Researcher: The target is bacterial ribose 5-phosphate isomerase B: MKLAIASDHAGFGLKNRILRYLSEKKVDAVDFGADGRDSVDYPDYAIQVAESVSKGTLDRGILICGTGIGMSITANKFPGVRAALCHNAVTAEASRRHNDANVLVLGERVLDEETAVQIVRIWLETDFEAGRHQRRLDKIHAIEKAHPD

The starting design is a 64-residue minibinder: SLSPAAQRFVEHMRRVLARTTYEDPEVLAEAARILGRRVARQNGMSEGEFRRMIGAVEELIAAR

Predicted structure:
Amino acid sequence: MKLAIASDHAGFGLKNRILRYLSEKKVDAVDFGADGRDSVDYPDYAIQVAESVSKGTLDRGILICGTGIGMSITANKFPGVRAALCHNAVTAEASRRHNDANVLVLGERVLDEETAVQIVRIWLETDFEAGRHQRRLDKIHAIEKAHPD
Amino acid sequence: SLSPAAQRFVEHMRRVLARTTYEDPEVLAEAARILGRRVARQNGMSEGEFRRMIGAVEELIAAR
């Protein structure tokens, strides 16, 4: 699995915790930054992950900011990106099983580190169910085709 | 020989490559081209400068 990860300054600490978890599980990732806690604009980082996933260069992405809201909004502007802002094990599992989410979004100010790692584990291990859920995704895809910009 | 925008992109990619554990050079090069094309479009970059910018990043990937 070709995985990207990025954060803004507010998500920098949680990004590093997740990278440590990924290293422990021998899951490699392309880390697009940010590099530290100095203030940056979160769209500049969301774009690198979302465009790579949208174009199929990378399979999945993880985006972290303070709440996750800005990252989720930005990522979902890209065709084929299904970014899911997750809060717990339930939303992590459903985002995969029901929504075929290819970008996980987390808020460092919303989650403690143990919950965030649990979310990442579930999100990486859970398969898409298809069936009626594919039909609903097809309706989302139809919107993207009608508004290709 | 690179514009300031192209130099900033090459330096950004240098930092990405320095911290990235992903080792497949073909995947890294493709990601660089996609992101570099966005930078080129935003800055009105000639095709020649785009290719020099990407060539610089590909050299960084190869040197890993």

How does it sit?

Modeller: It uses its first two helices and the loop between them. From helix 1, His12, Arg15 and Val16 meet target Gln48, Asp35 and Phe32, and Arg19 pairs with target Asp31 and Asp35. The loop follows target residues 28 to 31. On helix 2, Leu28 and Leu35 cover target Val30 and Phe32, and Arg38 pairs with target Glu51. All the structures and outcomes here are model predictions, untested by experiment.

Researcher: The first variant has E23R and E30D. Loop residue Glu23 has no lasting target contact, while Glu30 on helix 2 rests against target Thr57. Can I order it without worrying about losing binding?

Modeller: Yes, predicted binding improves, making it the incumbent, the best so far and the base for further substitutions. Arg23 finds no steady partner and Asp30 only grazes Thr57, although binder Thr21 gains a backbone hydrogen bond with target Ala29. Neither substitution's own contacts explain the gain.

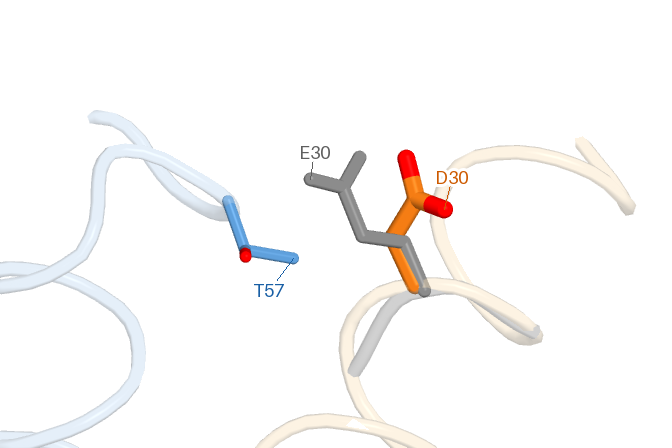
E30D beside target Thr57, with the old side chain gray, the new one orange and target residues blue. Throughout, dashed lines are the polar contacts of just the one model drawn; only those that persist from model to model count as bonds in the text.

Researcher: On helix 2, Val27 lies against target Lys2 and Asp30 grazes target Thr57. What are V27T and D30E together likely to do to binding?

Modeller: They are predicted to enhance it, so the incumbent now carries E23R and V27T, with Glu30 restored. Thr27 only brushes target Lys2, Thr57 and Leu58, while Glu30 settles against Thr57 again. Glutamate's longer reach may help, but the two effects aren't separated.

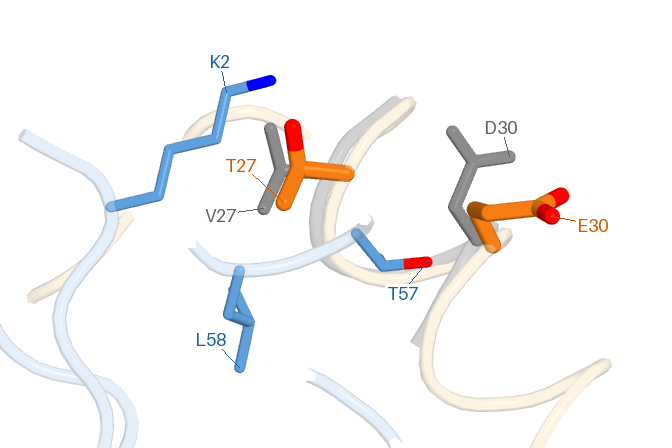
V27T and D30E with target Lys2, Thr57 and Leu58.

Researcher: Loop residue Thr20 touches target Val30 and hydrogen-bonds to the backbone of target Asp31. Ala31 on helix 2 skims target Ser52 and Thr57. Is T20K with A31N expected to increase affinity?

Modeller: No, a large decrease is expected. No reliable binding pose emerges, so the new contacts are unknown. Losing the loop hydroxyl or crowding binder position 31 could be responsible.

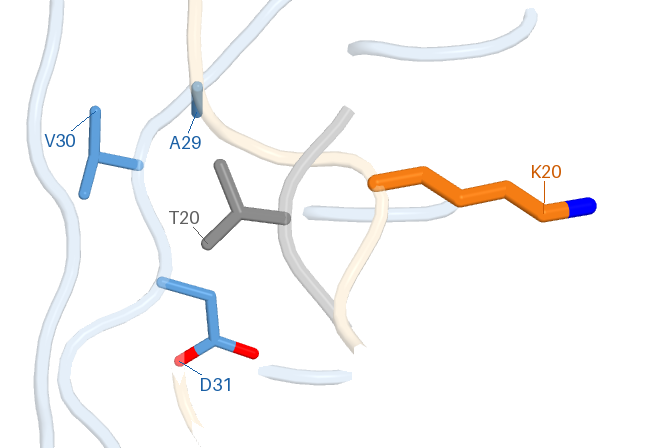
T20K laid onto the earlier design's pose, with target Ala29, Val30 and Asp31.

Researcher: Can I order T20S alone without losing binding, given that threonine's contacts with target Val30 and Asp31?

Modeller: Yes, predicted binding improves greatly, and T20S joins the incumbent. Serine keeps both the packing and the hydrogen bond, so the contacts don't explain the gain. Perhaps shedding the methyl group lets the loop settle more comfortably.

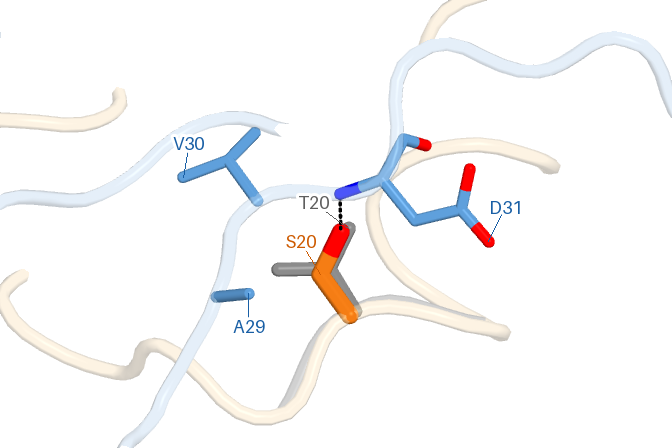
T20S with target Ala29, Val30 and Asp31.

Researcher: Val16 on helix 1 touches target Phe32. Loop residue Tyr22 lies across target Lys2, Asp28, Ala29 and Val30, sharing a backbone hydrogen bond with Ala29. What is V16I with Y22K likely to do?

Modeller: Sharply diminish predicted binding. Ile16 still meets Phe32, and Lys22 keeps the backbone bond but packs only against Val30. Trading a broad ring for a positive charge near target Lys2 may be costly, though V16I could contribute.

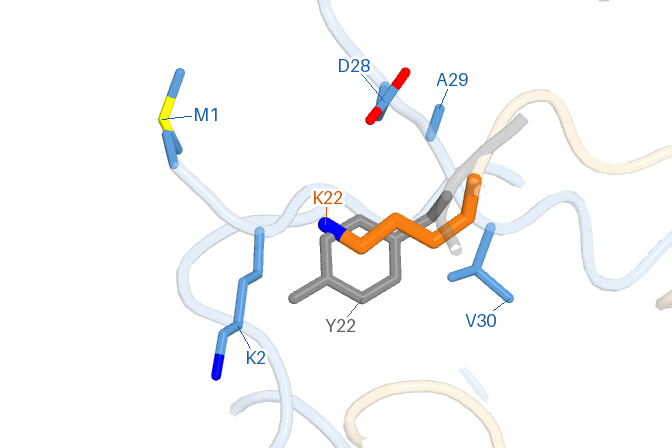
Y22K with target Lys2, Asp28, Ala29 and Val30.

Researcher: Is S20A with Y22I expected to increase affinity? These replace the serine bonded to target Asp31 and the ring spanning target Lys2 and residues 28 to 30.

Modeller: No, a decrease is expected. Ile22 keeps the ring's packing partners, but its backbone bond goes, and Ala20 has no hydroxyl for Asp31. Binder Arg19 also loses its bond to target Phe32, and binder Thr21 and Leu28 lose packing, suggesting a generally looser fit.

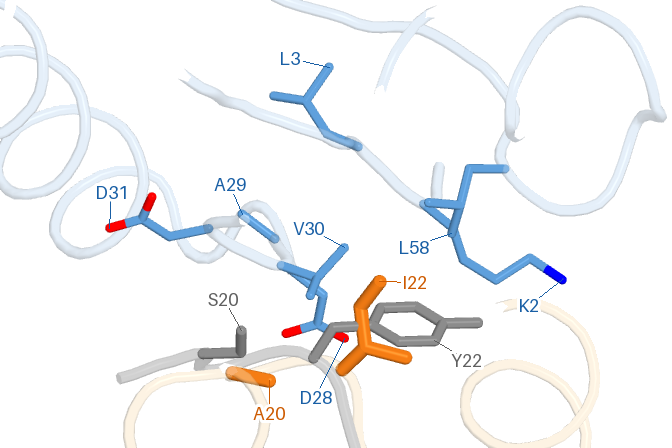
Y22I and S20A with target Lys2, Asp28, Ala29, Val30 and Asp31.

Researcher: Could I safely order Y22I by itself, replacing only the ring over target Lys2 and its neighbours?

Modeller: No, binding is predicted to drop. Ile22 retains the same partners and the backbone bond, but binder Leu28 comes off target Val30. Tyrosine's shape may support neighbouring packing in a way that a branched aliphatic chain cannot.

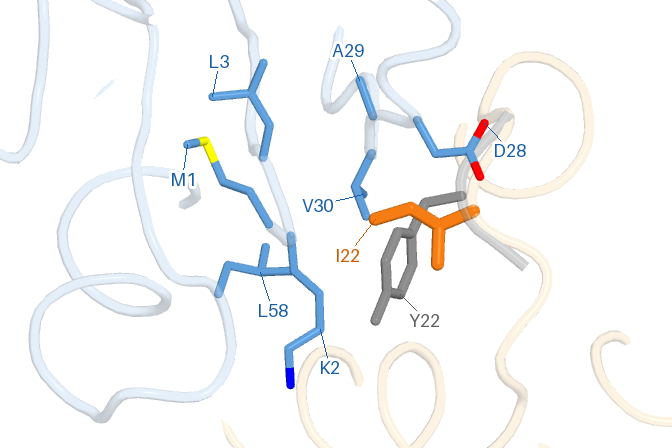
Y22I with target Lys2, Asp28, Ala29 and Val30.

Researcher: Binder Ala31 only skims target Ser52 and Thr57. What's A31Q likely to do to binding?

Modeller: Diminish it, according to the prediction. Gln31 reaches target Thr57 and Leu58, but binder Leu28 again loses target Val30. The larger side chain may make its contacts by nudging helix 2 out of place.

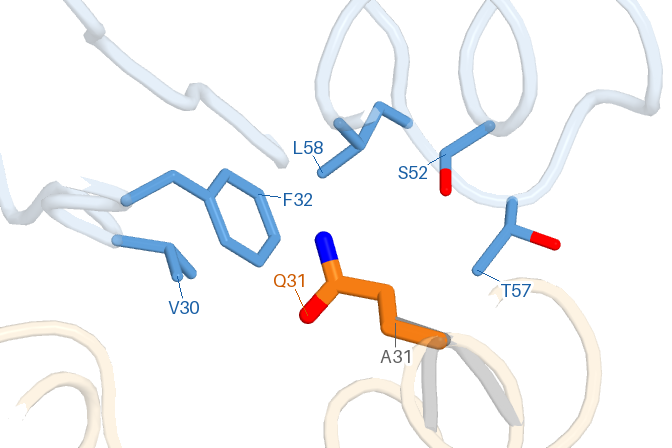
A31Q with target Val30, Ser52, Thr57 and Leu58.

Researcher: Binder Arg19 forms salt bridges with target Asp31 and Asp35 and bonds to the backbone of Asp31 and Phe32. Loop residue Thr21 touches target Asp28 and bonds to the backbone of target Ala29. Should R19N with T21W increase affinity?

Modeller: No, a large decrease is expected. Asn19 scarcely reaches Asp31. Trp21 lies against target Ser23 and Asp28, with a backbone bond to the latter, while the loop's bonds to Ala29 vanish. Both the lost charge pairing and the altered loop bonding plausibly hurt.

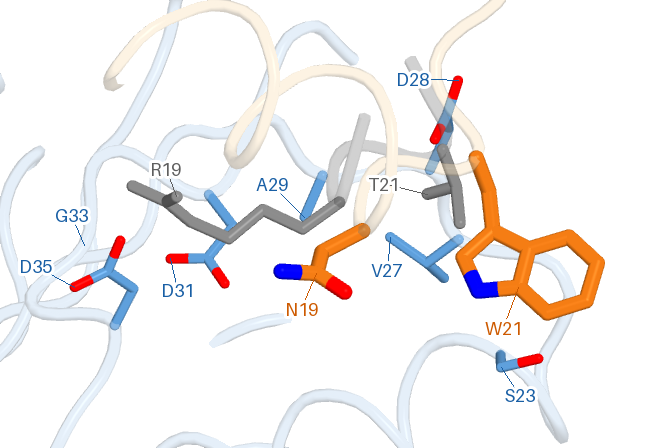
T21W and R19N with target Ser23, Asp28, Ala29, Asp31 and Asp35.

Researcher: On helix 2, Ala31 sits by target Ser52 and Thr57, and Ile34 leans on target Glu51, Lys55 and Thr57. Can I order A31D with I34T without losing binding?

Modeller: No, predicted binding falls steeply, and the binder cannot be placed with confidence. An aspartate in a tight space might pay heavily for shedding water, but that cannot be separated from the effect of I34T.

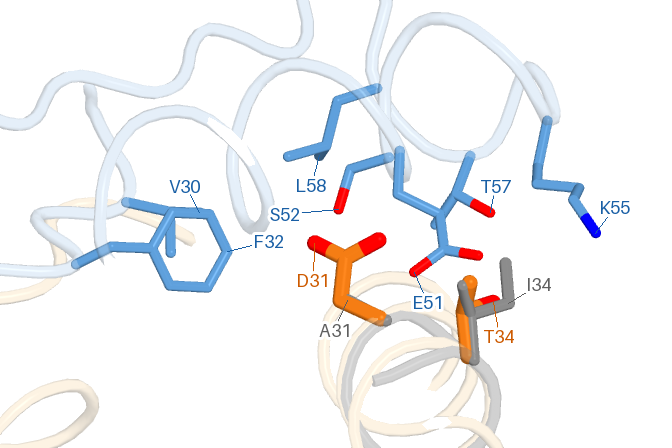
I34T and A31D laid onto the earlier design's pose, with target Glu51, Ser52, Lys55 and Thr57.

Researcher: What is Y22I with G48S likely to do? Tyr22 covers target Lys2 and residues 28 to 30, while Gly48 on helix 3 has no steady target partner.

Modeller: Lower predicted binding. Ser48 finds no partner either. Ile22 keeps the tyrosine's contacts and binder Thr27 gains packing and a hydrogen bond with target Lys2, yet binder Leu28 loses target Val30. This resembles Y22I alone, suggesting that G48S offers no rescue.

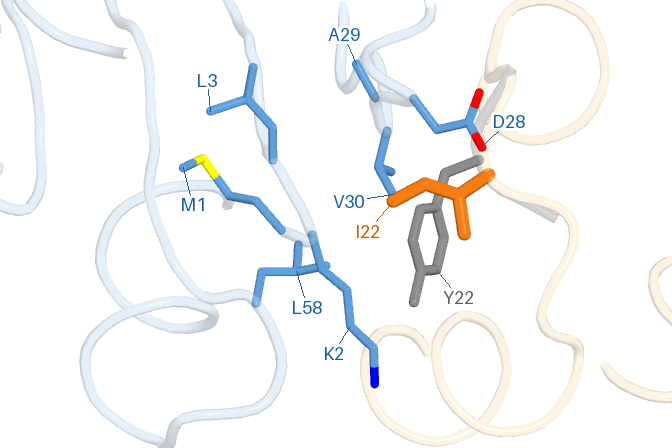
Y22I with target Lys2, Asp28, Val30 and Leu58.

Researcher: Is I34N expected to increase affinity? It replaces the isoleucine against target Glu51, Lys55 and Thr57.

Modeller: No, essentially no change is expected, and the incumbent stays. Asn34 gives up that packing but hydrogen-bonds to Thr57, while binder Leu35 gains contact with Glu51. On this polar patch, the exchange may be about even.

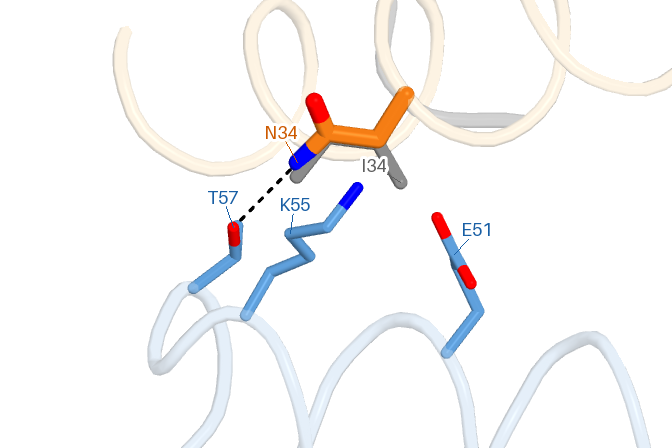
I34N with target Glu51, Lys55 and Thr57.

Researcher: Can I order S20A with I34T without worry? Binder Ser20 engages target Val30 and Asp31, and Ile34 covers that same polar patch.

Modeller: No, predicted binding drops a long way. Thr34 still touches target Glu51 and Lys55 and bonds to Thr57, but Ala20 merely brushes target Ala29. Binder Thr21 and Tyr22 lose their backbone pairing with Ala29, although Thr21 gains a bond to target Asp28. Both variants with S20A disturb the loop, which points to the missing hydroxyl without isolating it.

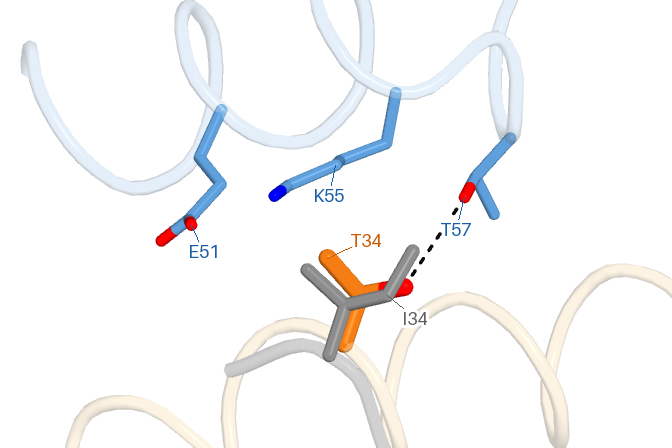
I34T with target Glu51, Lys55 and Thr57.

Researcher: Binder Thr21 rests on target Asp28 and bonds to target Ala29 through both backbone and side chain. What's T21V likely to do?

Modeller: It is predicted to weaken binding. Val21 still touches Asp28, but both bonds disappear. Valine is nearly threonine's shape with a methyl in place of the hydroxyl, so that hydroxyl probably helps secure the loop.

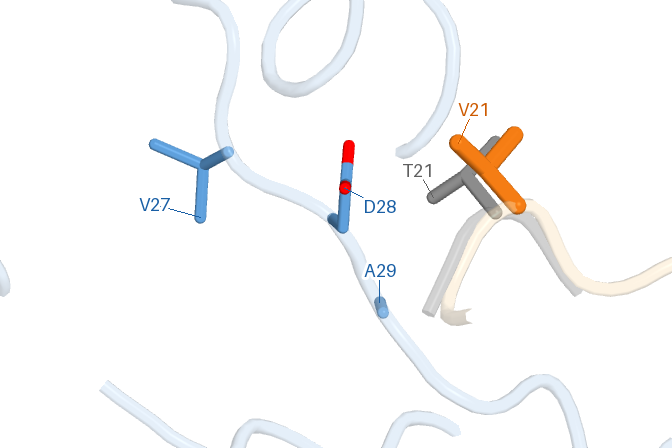
T21V with target Val27, Asp28 and Ala29.

Researcher: Is T21I with T27Q expected to raise affinity? Binder Thr21 holds target Asp28 and Ala29, while binder Thr27 lightly touches target Lys2, Thr57 and Leu58.

Modeller: No, a large decrease is expected. Gln27 packs against all three and bonds to the Thr57 backbone. Ile21 shifts its packing to target Ser23 and keeps only the backbone bond to Ala29, while binder Tyr22 loses Lys2 and Ala29. The disturbed loop seems to outweigh the added helix contacts.

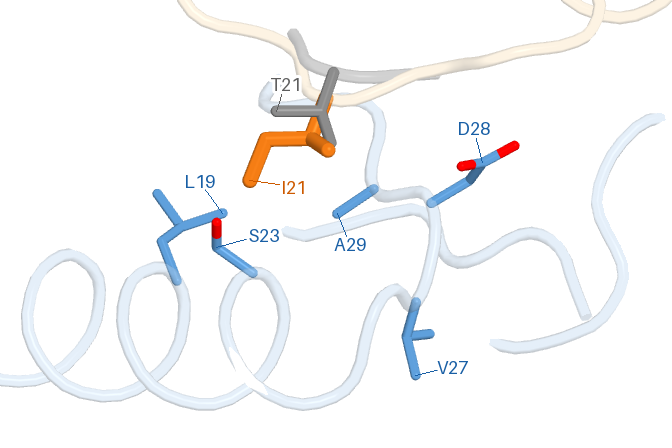
T21I with target Ser23, Asp28 and Ala29.

Researcher: Could I order R19A with A31G and keep binding? Binder Arg19 bridges target Asp31 and Asp35, and binder Ala31 skims target Ser52 and Thr57.

Modeller: No, a severe loss is predicted, with no dependable pose. Alanine cannot supply arginine's salt bridges, and glycine may destabilize helix 2. Either could contribute.

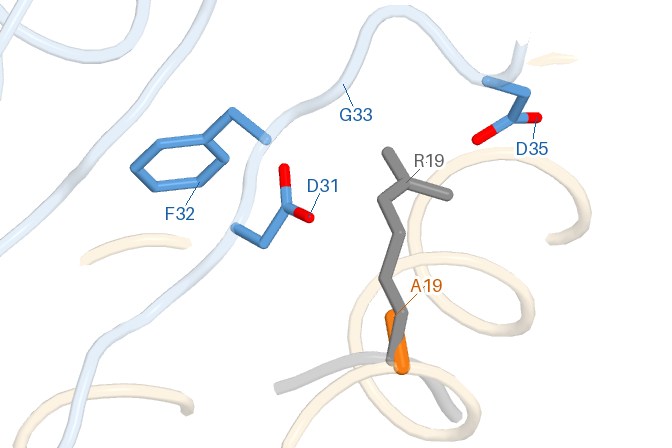
R19A laid onto the earlier design's pose, with target Asp31, Phe32 and Asp35.

Researcher: What are V16W and R19Y likely to do together? On helix 1, Val16 meets target Phe32 and Arg19 engages those two aspartates.

Modeller: Greatly diminish predicted binding. The placement is too uncertain to read contacts from. Tyrosine lacks the positive charge that suits the aspartates, and tryptophan may be too bulky beside Phe32.

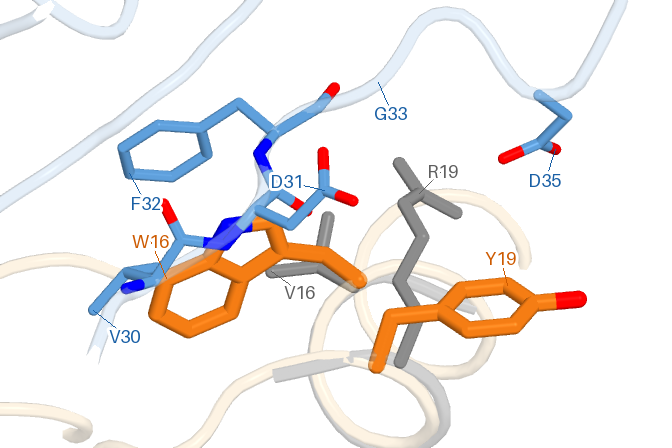
R19Y and V16W laid onto the earlier design's pose, with target Asp31, Phe32 and Asp35.

Researcher: Which design is best overall?

Modeller: The one carrying T20S, E23R and V27T, which has a confidently modelled interface and is predicted to bind far better than the start: SLSPAAQRFVEHMRRVLARSTYRDPETLAEAARILGRRVARQNGMSEGEFRRMIGAVEELIAAR

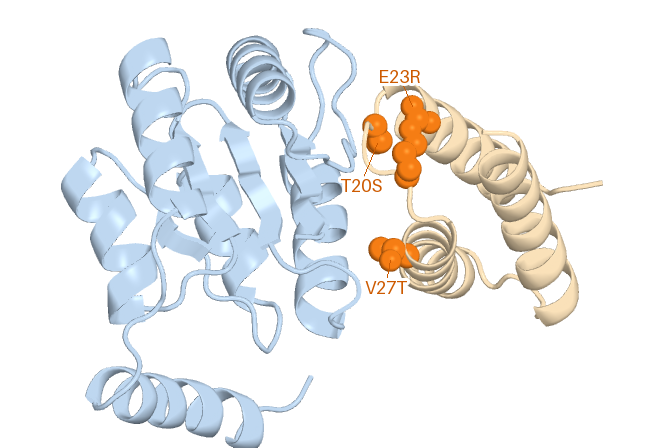
The final complex, with the target pale blue, the binder pale orange and the side chains of T20S, E23R and V27T as orange spheres.

Researcher: What does this target want from a binder?

Modeller: The predictions favor a loop that hydrogen-bonds to the target backbone at Ala29 and Asp31. That means small hydroxyl side chains, serine at binder position 20 and threonine at 21, followed by tyrosine's broad ring at 22. They also favor Arg19 against target Asp31 and Asp35, although it is only ever replaced alongside another residue.

Around that loop, the favored design keeps hydrophobic Val16, Leu28 and Leu35 over target Val30 and Phe32, with Arg38 paired to target Glu51. Alanine is preferred at binder position 31, while 34 accepts isoleucine or asparagine. The predictions argue against removing the loop's hydroxyls or ring, neutralizing position 19, or adding contacts at the expense of the loop's hydrogen bonds and Leu28's packing.